# Reading an antibody interface with a bacterial DUF1905 domain-containing protein

Target: MEFRFSGEIWHWRGPSPFYFVTMPEDQCRELHEVSAAVSYGWGCVPCTVTLGDTTWQTSMFPKDGRYLVPLKAKVRRAEDVDEGMVVDLRLAVSS

Starting antibody Fv: VH: QITLKESGPTLVKPTQTLTLTCTFSGFSLDNPGIVFSWIRQPPGKALEWLASILLFGGPKNNPSLKSRLTVTKDTSKNQVVLTMTNMDPVDTATYYCAREDLSGYYAIGLDVWGQGTLVTVSS VL: DIQMTQSPSSLSTSVGDRVTITCRASQGIYNYLAWYQQKPGKAPKLLIYAASSLYSGVASRFSGSGSGTDFTFTISSLQPEDVATYFCQQNKTALLTFGQGTKLEIK

The predicted pose of the binder on its target:
Amino acid sequence: MEFRFSGEIWHWRGPSPFYFVTMPEDQCRELHEVSAAVSYGWGCVPCTVTLGDTTWQTSMFPKDGRYLVPLKAKVRRAEDVDEGMVVDLRLAVSS
Amino acid sequence: QITLKESGPTLVKPTQTLTLTCTFSGFSLDNPGIVFSWIRQPPGKALEWLASILLFGGPKNNPSLKSRLTVTKDTSKNQVVLTMTNMDPVDTATYYCAREDLSGYYAIGLDVWGQGTLVTVSS
Amino acid sequence: DIQMTQSPSSLSTSVGDRVTITCRASQGIYNYLAWYQQKPGKAPKLLIYAASSLYSGVASRFSGSGSGTDFTFTISSLQPEDVATYFCQQNKTALLTFGQGTKLEIK
């Protein structure tokens, strides 16, 4: 199952900065319909993400009816992206 | 090297509140998928999960112990704190903190454990 | 919650023997099961994750199999240093649950 979307990079304000792109609502609804089969633990969904020339494996985190895609520092440095930028993501969820 | 260490009192009287601190080091704080768990083991008995906290989010507590447990975090101090109220002799156990990283492609489980601390509850 | 039931509770066997321990979940957990080794006075050590994947640095004589509700942990040829208690743990849910453990001894 594969998704493509654009989103703005935002960060969670706290003592440790975490950076995310939020999955669009319509795609979140599609994923949520199969979430029991693809999620674990705290409702996290394992995925493979591509941004520009960087592909990495991570998990999306559920929050407030949406899924958050974490952008770790290594990825942000490799693609020279930061908070406020709009990025295009390709995302694959294994079944 | 990732490390976890439990600290706190080793002797507690019945009805008192136990406070244990897990101090961690050796991993990036930009990883929102880190879960810290408190787990106990009475002498010669099975492991029992107490509570967990997602570094990014809030806690989950074992329903059988519900209001007795509070877990908080202070990422600026690299600490997770367990508070357990109304201690009783049956709560005598070795208390562990452990972590899991949910940000990988597979759920790996509790791959780093502290050495544990024995807490004895007696009058 | 999801109950994890291990069998046997204890096992005594000889160096070089094949050891098999089973774990059953009270409901389907896919492959979200881990196996741990715990030596007396020590913290548990992760051996197997995702039912069958060998954790980094763990000897290849350890293996796991199964999915859904029925899981198996195997030591292909028991070594003296493998004397320990072994237990399974599900992480399909955030409410972690452990098997009661299997104490392994050498005759």

The site includes an aromatic patch (W12, F18, F20, F61), a loop carrying Y40, G41 and W42, and a strand at Q57 to S59. Antibody residues are marked VH or VL and numbered sequentially along each chain; unmarked residues are the target's. All structures and outcomes are computed, and none is confirmed by experiment.

Each step is compared with the working design, the best so far. Only improvements carry forward.

## CDR-H2, CDR-H3 and their neighbours

Step 1 changes VH L to N at position 54, P to K at 59 and Y to V at 106. The leucine rests on W42, the proline grazes it, and the tyrosine has no lasting contact. Does this hurt binding?

Prediction: No, it helps, and all three mutations stay. Their own contacts are unchanged, but VH G104 gains a hydrogen bond to Y40 and VH Y105 reaches P46, suggesting an indirect effect.

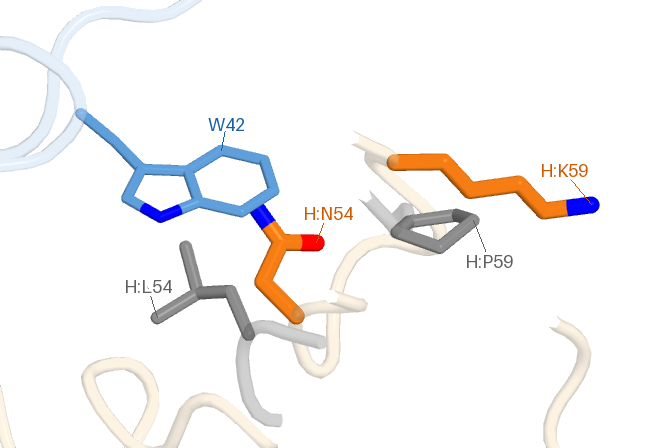
VH L to N at 54 and P to K at 59 beside W42, with old side chains gray, new ones orange and target residues blue. Each close-up shows one of several predicted models, with close polar atoms joined by dashes; the description keeps to bonds found in a majority of the models.

Step 2 changes VH L to Y at position 102 and S to L at 103, plus VL T to V at 93, near G41. The leucine touches Y40, W42 and C44; the serine's backbone bonds to T58 and S59. Any benefit?

Prediction: No benefit, no harm. VH Y102 keeps only Y40, and VH L103 disengages. A new contact between VH Y105 and T58 may compensate.

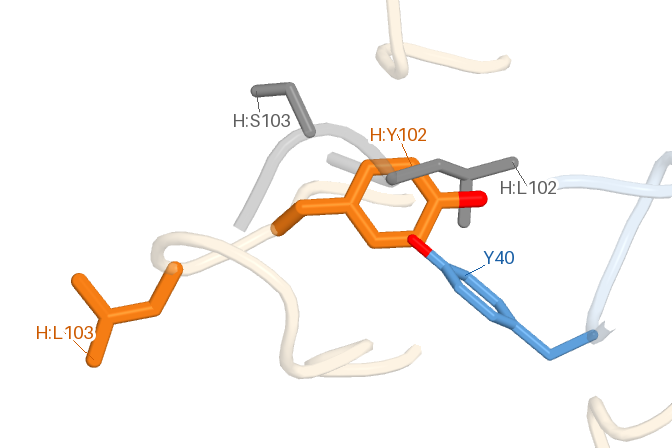
VH L to Y at 102 and S to L at 103 with Y40, the old binder overlaid on the new pose.

Step 3 changes VH N to L at position 54 and S to G at 103, plus VL N to D at 91. These contact W42, the strand and G41, respectively. Is the target held less tightly?

Prediction: Yes, less tightly. VH G103 trades S59 for K72, and VH G104 loses Y40. Glycine's flexibility may loosen the loop.

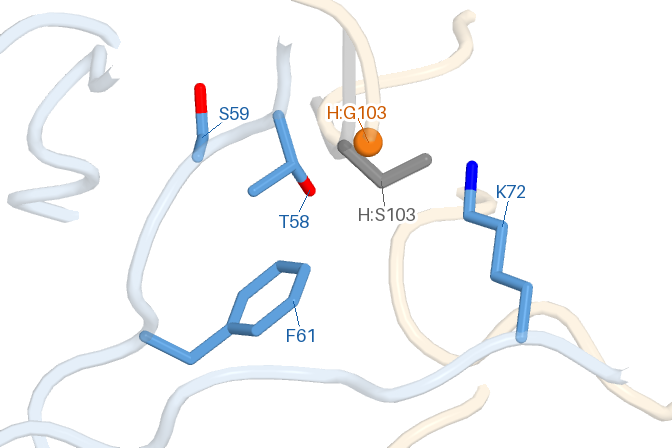
VH S to G at 103 with T58, S59 and K72.

Step 4 changes VH P to A at position 32 and Y to L at 105, plus VL Y to H at 32. The proline meets the aromatic patch; the tyrosines bond to S94 and V38, respectively. Would skipping this variant mean missing a better binder?

Prediction: No, binding declines. VH packing persists, but both hydrogen bonds vanish, so the tyrosine hydroxyls may contribute.

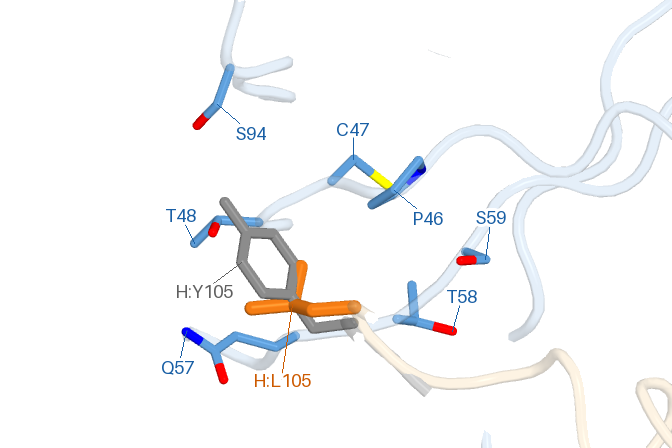
VH Y to L at 105 with P46, Q57 and S94.

Step 5 changes VH F to L at position 56, L to T at 102 and A to P at 107. The phenylalanine touches W12 and F20; the others meet Y40. Which way does binding move?

Prediction: Upward, and all three join the working design. VH L56 adds F18, F61 and a backbone bond to K63, while the others keep Y40. Leucine may fit better among the rings, and proline may stiffen CDR-H3.

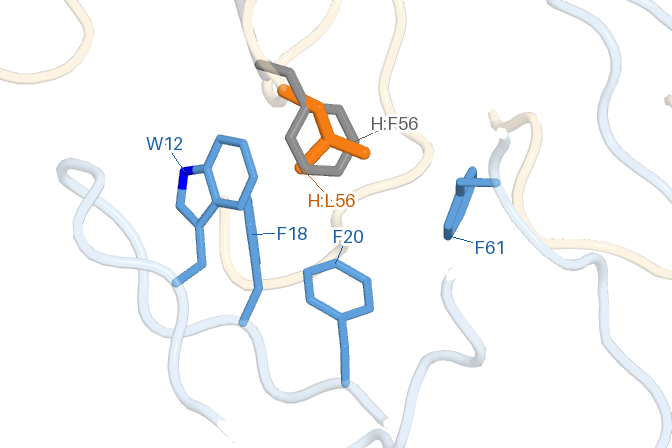
VH F to L at 56 among W12, F18, F20 and F61.

## CDR-H1, the VL loops and their neighbours

Step 6 changes VH L to T at position 29, plus VL K to S at 92 and T to S at 93, near G41. The leucine's backbone bonds to S16, and the lysine to the backbones of A36, A37 and S39. Does binding suffer?

Prediction: Yes, badly. All those bonds disappear. Serine is probably too short to replace lysine's amine among the backbone carbonyls.

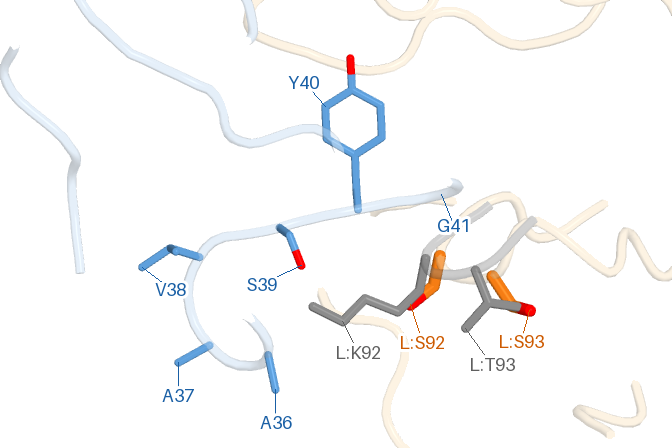
VL K to S at 92 and T to S at 93 beside A36 to G41.

Step 7 changes VH L to Y at position 29 and G to R at 33, plus VL Y to W at 30. The leucine bonds to S16, the glycine skims F61, and the tyrosine brushes A37 and V38. Is anything gained?

Prediction: Nothing; it is a large liability. VH R33 bonds to S59 and VL W30 packs closer, but the S16 bond goes and VH L56 loses F20 and K63. Added bulk may displace CDR-H2.

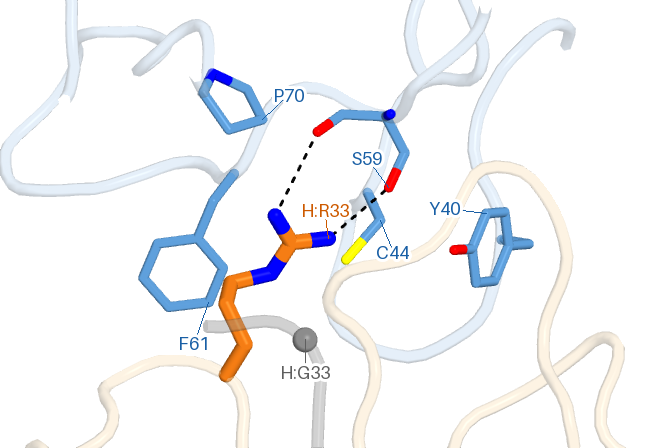
VH G to R at 33 near S59 and F61.

Step 8 changes VH K to D at position 59, Y to S at 105 and P to N at 107. The lysine grazes W42, the tyrosine contacts P46, C47, Q57 and S94, and the proline meets Y40. Does the grip loosen?

Prediction: Yes, it loosens. VH S105 keeps only Q57, probably because serine cannot cover a ring's footprint.

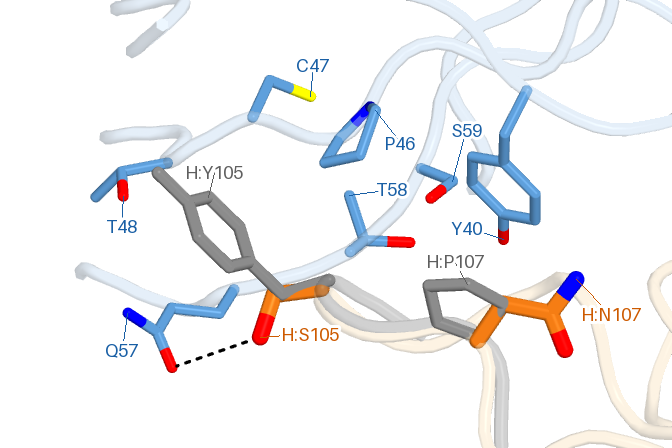
VH Y to S at 105 and P to N at 107 with Y40, P46 and Q57.

Step 9 changes VH P to Q at position 32 and K to V at 59, plus VL A to M at 94. The proline touches F18, F20 and F61; the others lie by W42. Would discarding this variant forfeit an improvement?

Prediction: No, binding falls sharply. VH Q32 trades F61 for P70, and VL M94 leaves W42. Both replacements may be too long.

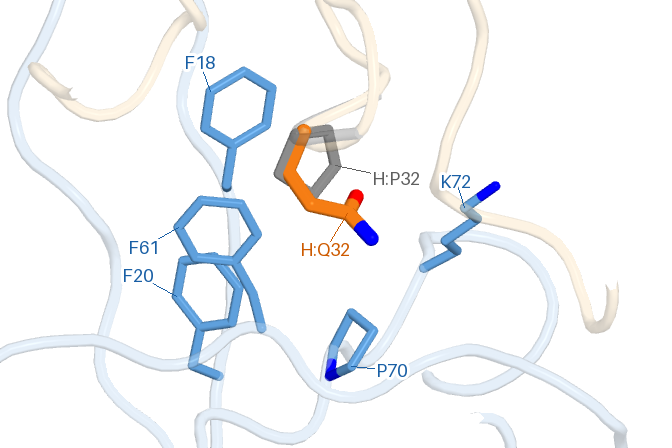
VH P to Q at 32 with F18, F61 and P70.

Step 10 changes VH G to Y at position 58 and P to W at 107, plus VL Y to Q at 30. These adjoin W42, Y40 and A37, respectively. Where does this push binding?

Prediction: Downward. VH Y58 reaches W12 and W42, and VL Q30 bonds to A37, but VH L56 loses F61 and K63, possibly through crowding.

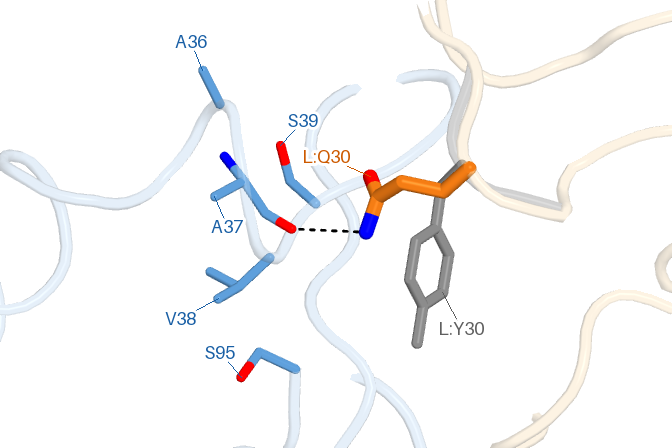
VL Y to Q at 30 beside A37 and V38.

Step 11 changes VH N to V at position 31 and P to Y at 107, plus VL Y to F at 32. The asparagine skims F18 and K72; the others meet Y40, with the tyrosine also bonding to V38. Is binding harmed?

Prediction: Yes, it weakens. Both new rings touch Y40, but VL F32 loses V38, plausibly for want of a hydroxyl.

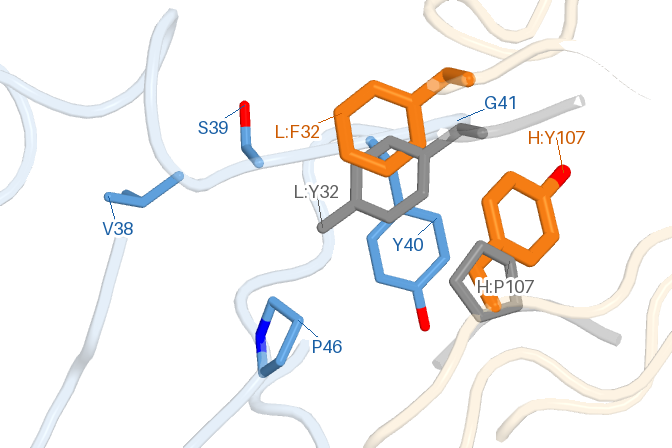
VL Y to F at 32 and VH P to Y at 107 with V38 and Y40.

Step 12 changes VH V to S at position 35 and S to L at 103, plus VL K to N at 92. These hold W42, the strand and the loop backbone, respectively. Any advantage?

Prediction: None, and the cost is large. VH L103 disengages, and VL N92 keeps only G41. Since step 2 tolerates that leucine, the missing lysine is a likelier cause.

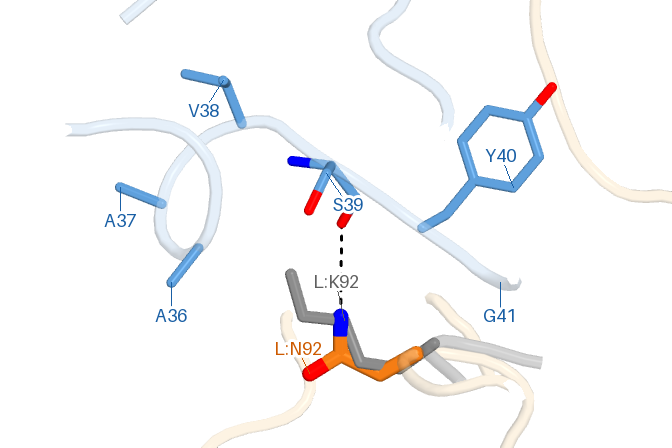
VL K to N at 92 beside A36 to G41.

## Around W42, F18 and Y40

Step 13 changes VH S to T at position 52 and I to E at 53, both skimming W42, plus VL T to N at 93, near G41. Is the target bound less tightly?

Prediction: Yes, less tightly. VH T52 settles against W42 while VH V35 loses it, perhaps an unfavourable exchange.

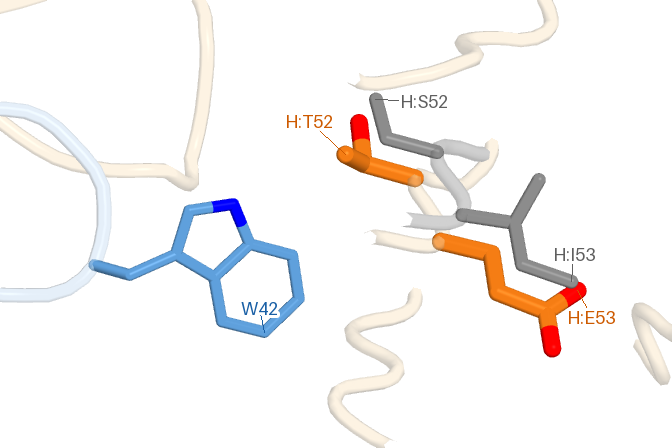
VH S to T at 52 and I to E at 53 beside W42.

Step 14 changes VH L to S at position 29, L to K at 55 and K to R at 59. These bond to S16, rest on F18 and graze W42, respectively. Would passing this over mean missing stronger binding?

Prediction: No, binding declines. The S16 bond disappears. VH K55 still meets F18, but its charge may suit that ring poorly.

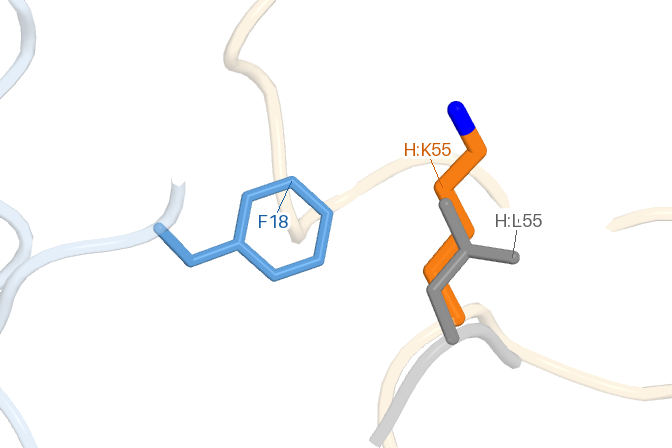
VH L to K at 55 beside F18.

Step 15 changes VH P to D at position 32, T to W at 102 and S to Q at 103. These hold the aromatic patch, Y40 and the strand, respectively. In which direction does binding go?

Prediction: Steeply downward. VH W102 adds C44 and F61, but VH D32 loses F20 and F61, and VH Q103 leaves the strand. Aspartate probably fits badly among nonpolar rings.

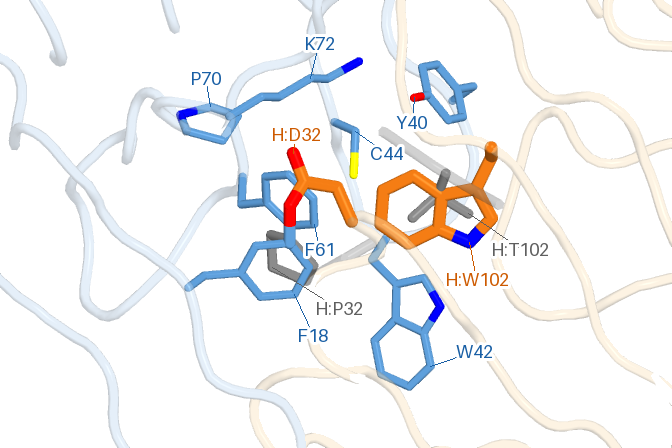
VH T to W at 102 and P to D at 32 with F18, Y40 and F61.

Step 16 changes VH S to M at position 52 and P to F at 107, plus VL Y to F at 30. These adjoin W42, Y40 and A37, respectively. Does this hurt?

Prediction: Yes, severely. The antibody shifts, and VH T102 and VH F107 no longer press against Y40. The bulky ring may distort CDR-H3.

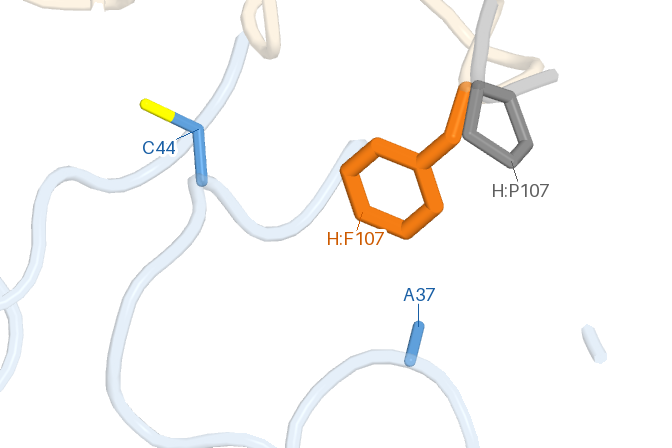
VH P to F at 107 with A37 and C44, the old binder overlaid on the new pose.

Step 17 changes VH S to M at position 52 and S to V at 103, plus VL Y to N at 30. These skim W42, bond to the strand and brush A37, respectively. Any benefit here?

Prediction: Neither benefit nor harm. VH M52 meets W42, while VH V103 disengages. New contacts from VH Y105 to Q57 and T58 may offset the loss.

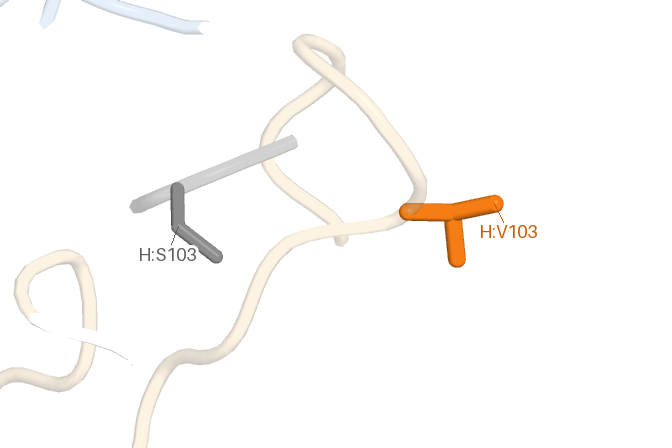
VH S to V at 103, the old binder overlaid on the new pose, with no target residue close enough to draw.

Step 18 changes VH S to D at position 103 and P to I at 107, plus VL Y to T at 32. The serine bonds to the strand; the others rest on Y40. Does the hold weaken?

Prediction: Yes, it weakens. VH D103 disengages, and VL T32 only grazes Y40, probably lacking tyrosine's reach.

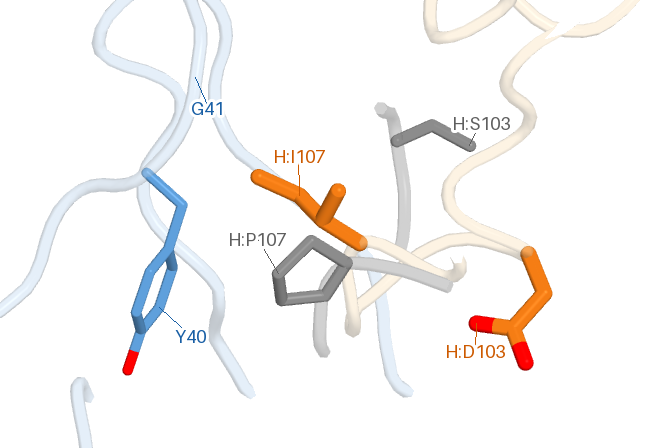
VH S to D at 103 and P to I at 107 with Y40 and G41.

## The whole interface

The best design comes from step 5 and is predicted to bind far better than the start. It carries VH N54, L56, K59, T102, V106 and P107.

Final design: VH: QITLKESGPTLVKPTQTLTLTCTFSGFSLDNPGIVFSWIRQPPGKALEWLASINLLGGKKNNPSLKSRLTVTKDTSKNQVVLTMTNMDPVDTATYYCAREDTSGYVPIGLDVWGQGTLVTVSS VL: DIQMTQSPSSLSTSVGDRVTITCRASQGIYNYLAWYQQKPGKAPKLLIYAASSLYSGVASRFSGSGSGTDFTFTISSLQPEDVATYFCQQNKTALLTFGQGTKLEIK

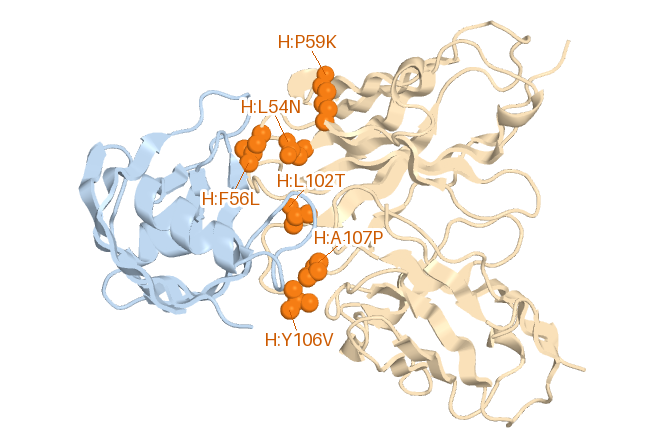
The final complex, with the target pale blue, the binder pale orange and mutated side chains as orange spheres.

What does this target want? Because the mutations come in groups, each position's role is an inference. At the aromatic patch, the predictions favor compact nonpolar side chains: VH P32, VH L55 and VH L56, with VH L29 beside S16. Around Y40 they favor small VH T102, rigid VH P107 and aromatic VL Y32, and against W42, small VH V35 and VL A94.

They also favor hydrogen bond donors with reach: VL K92 for the loop backbone, and VH Y105 for spanning P46, Q57 and S94. VH S103 appears replaceable when VH Y105 takes up more of the strand.

The predictions discourage charge at the aromatic patch, bulk at VH 107, and shorter side chains at VL 92, VL 32 or VH 105. They rarely reward a new contact that displaces an existing one.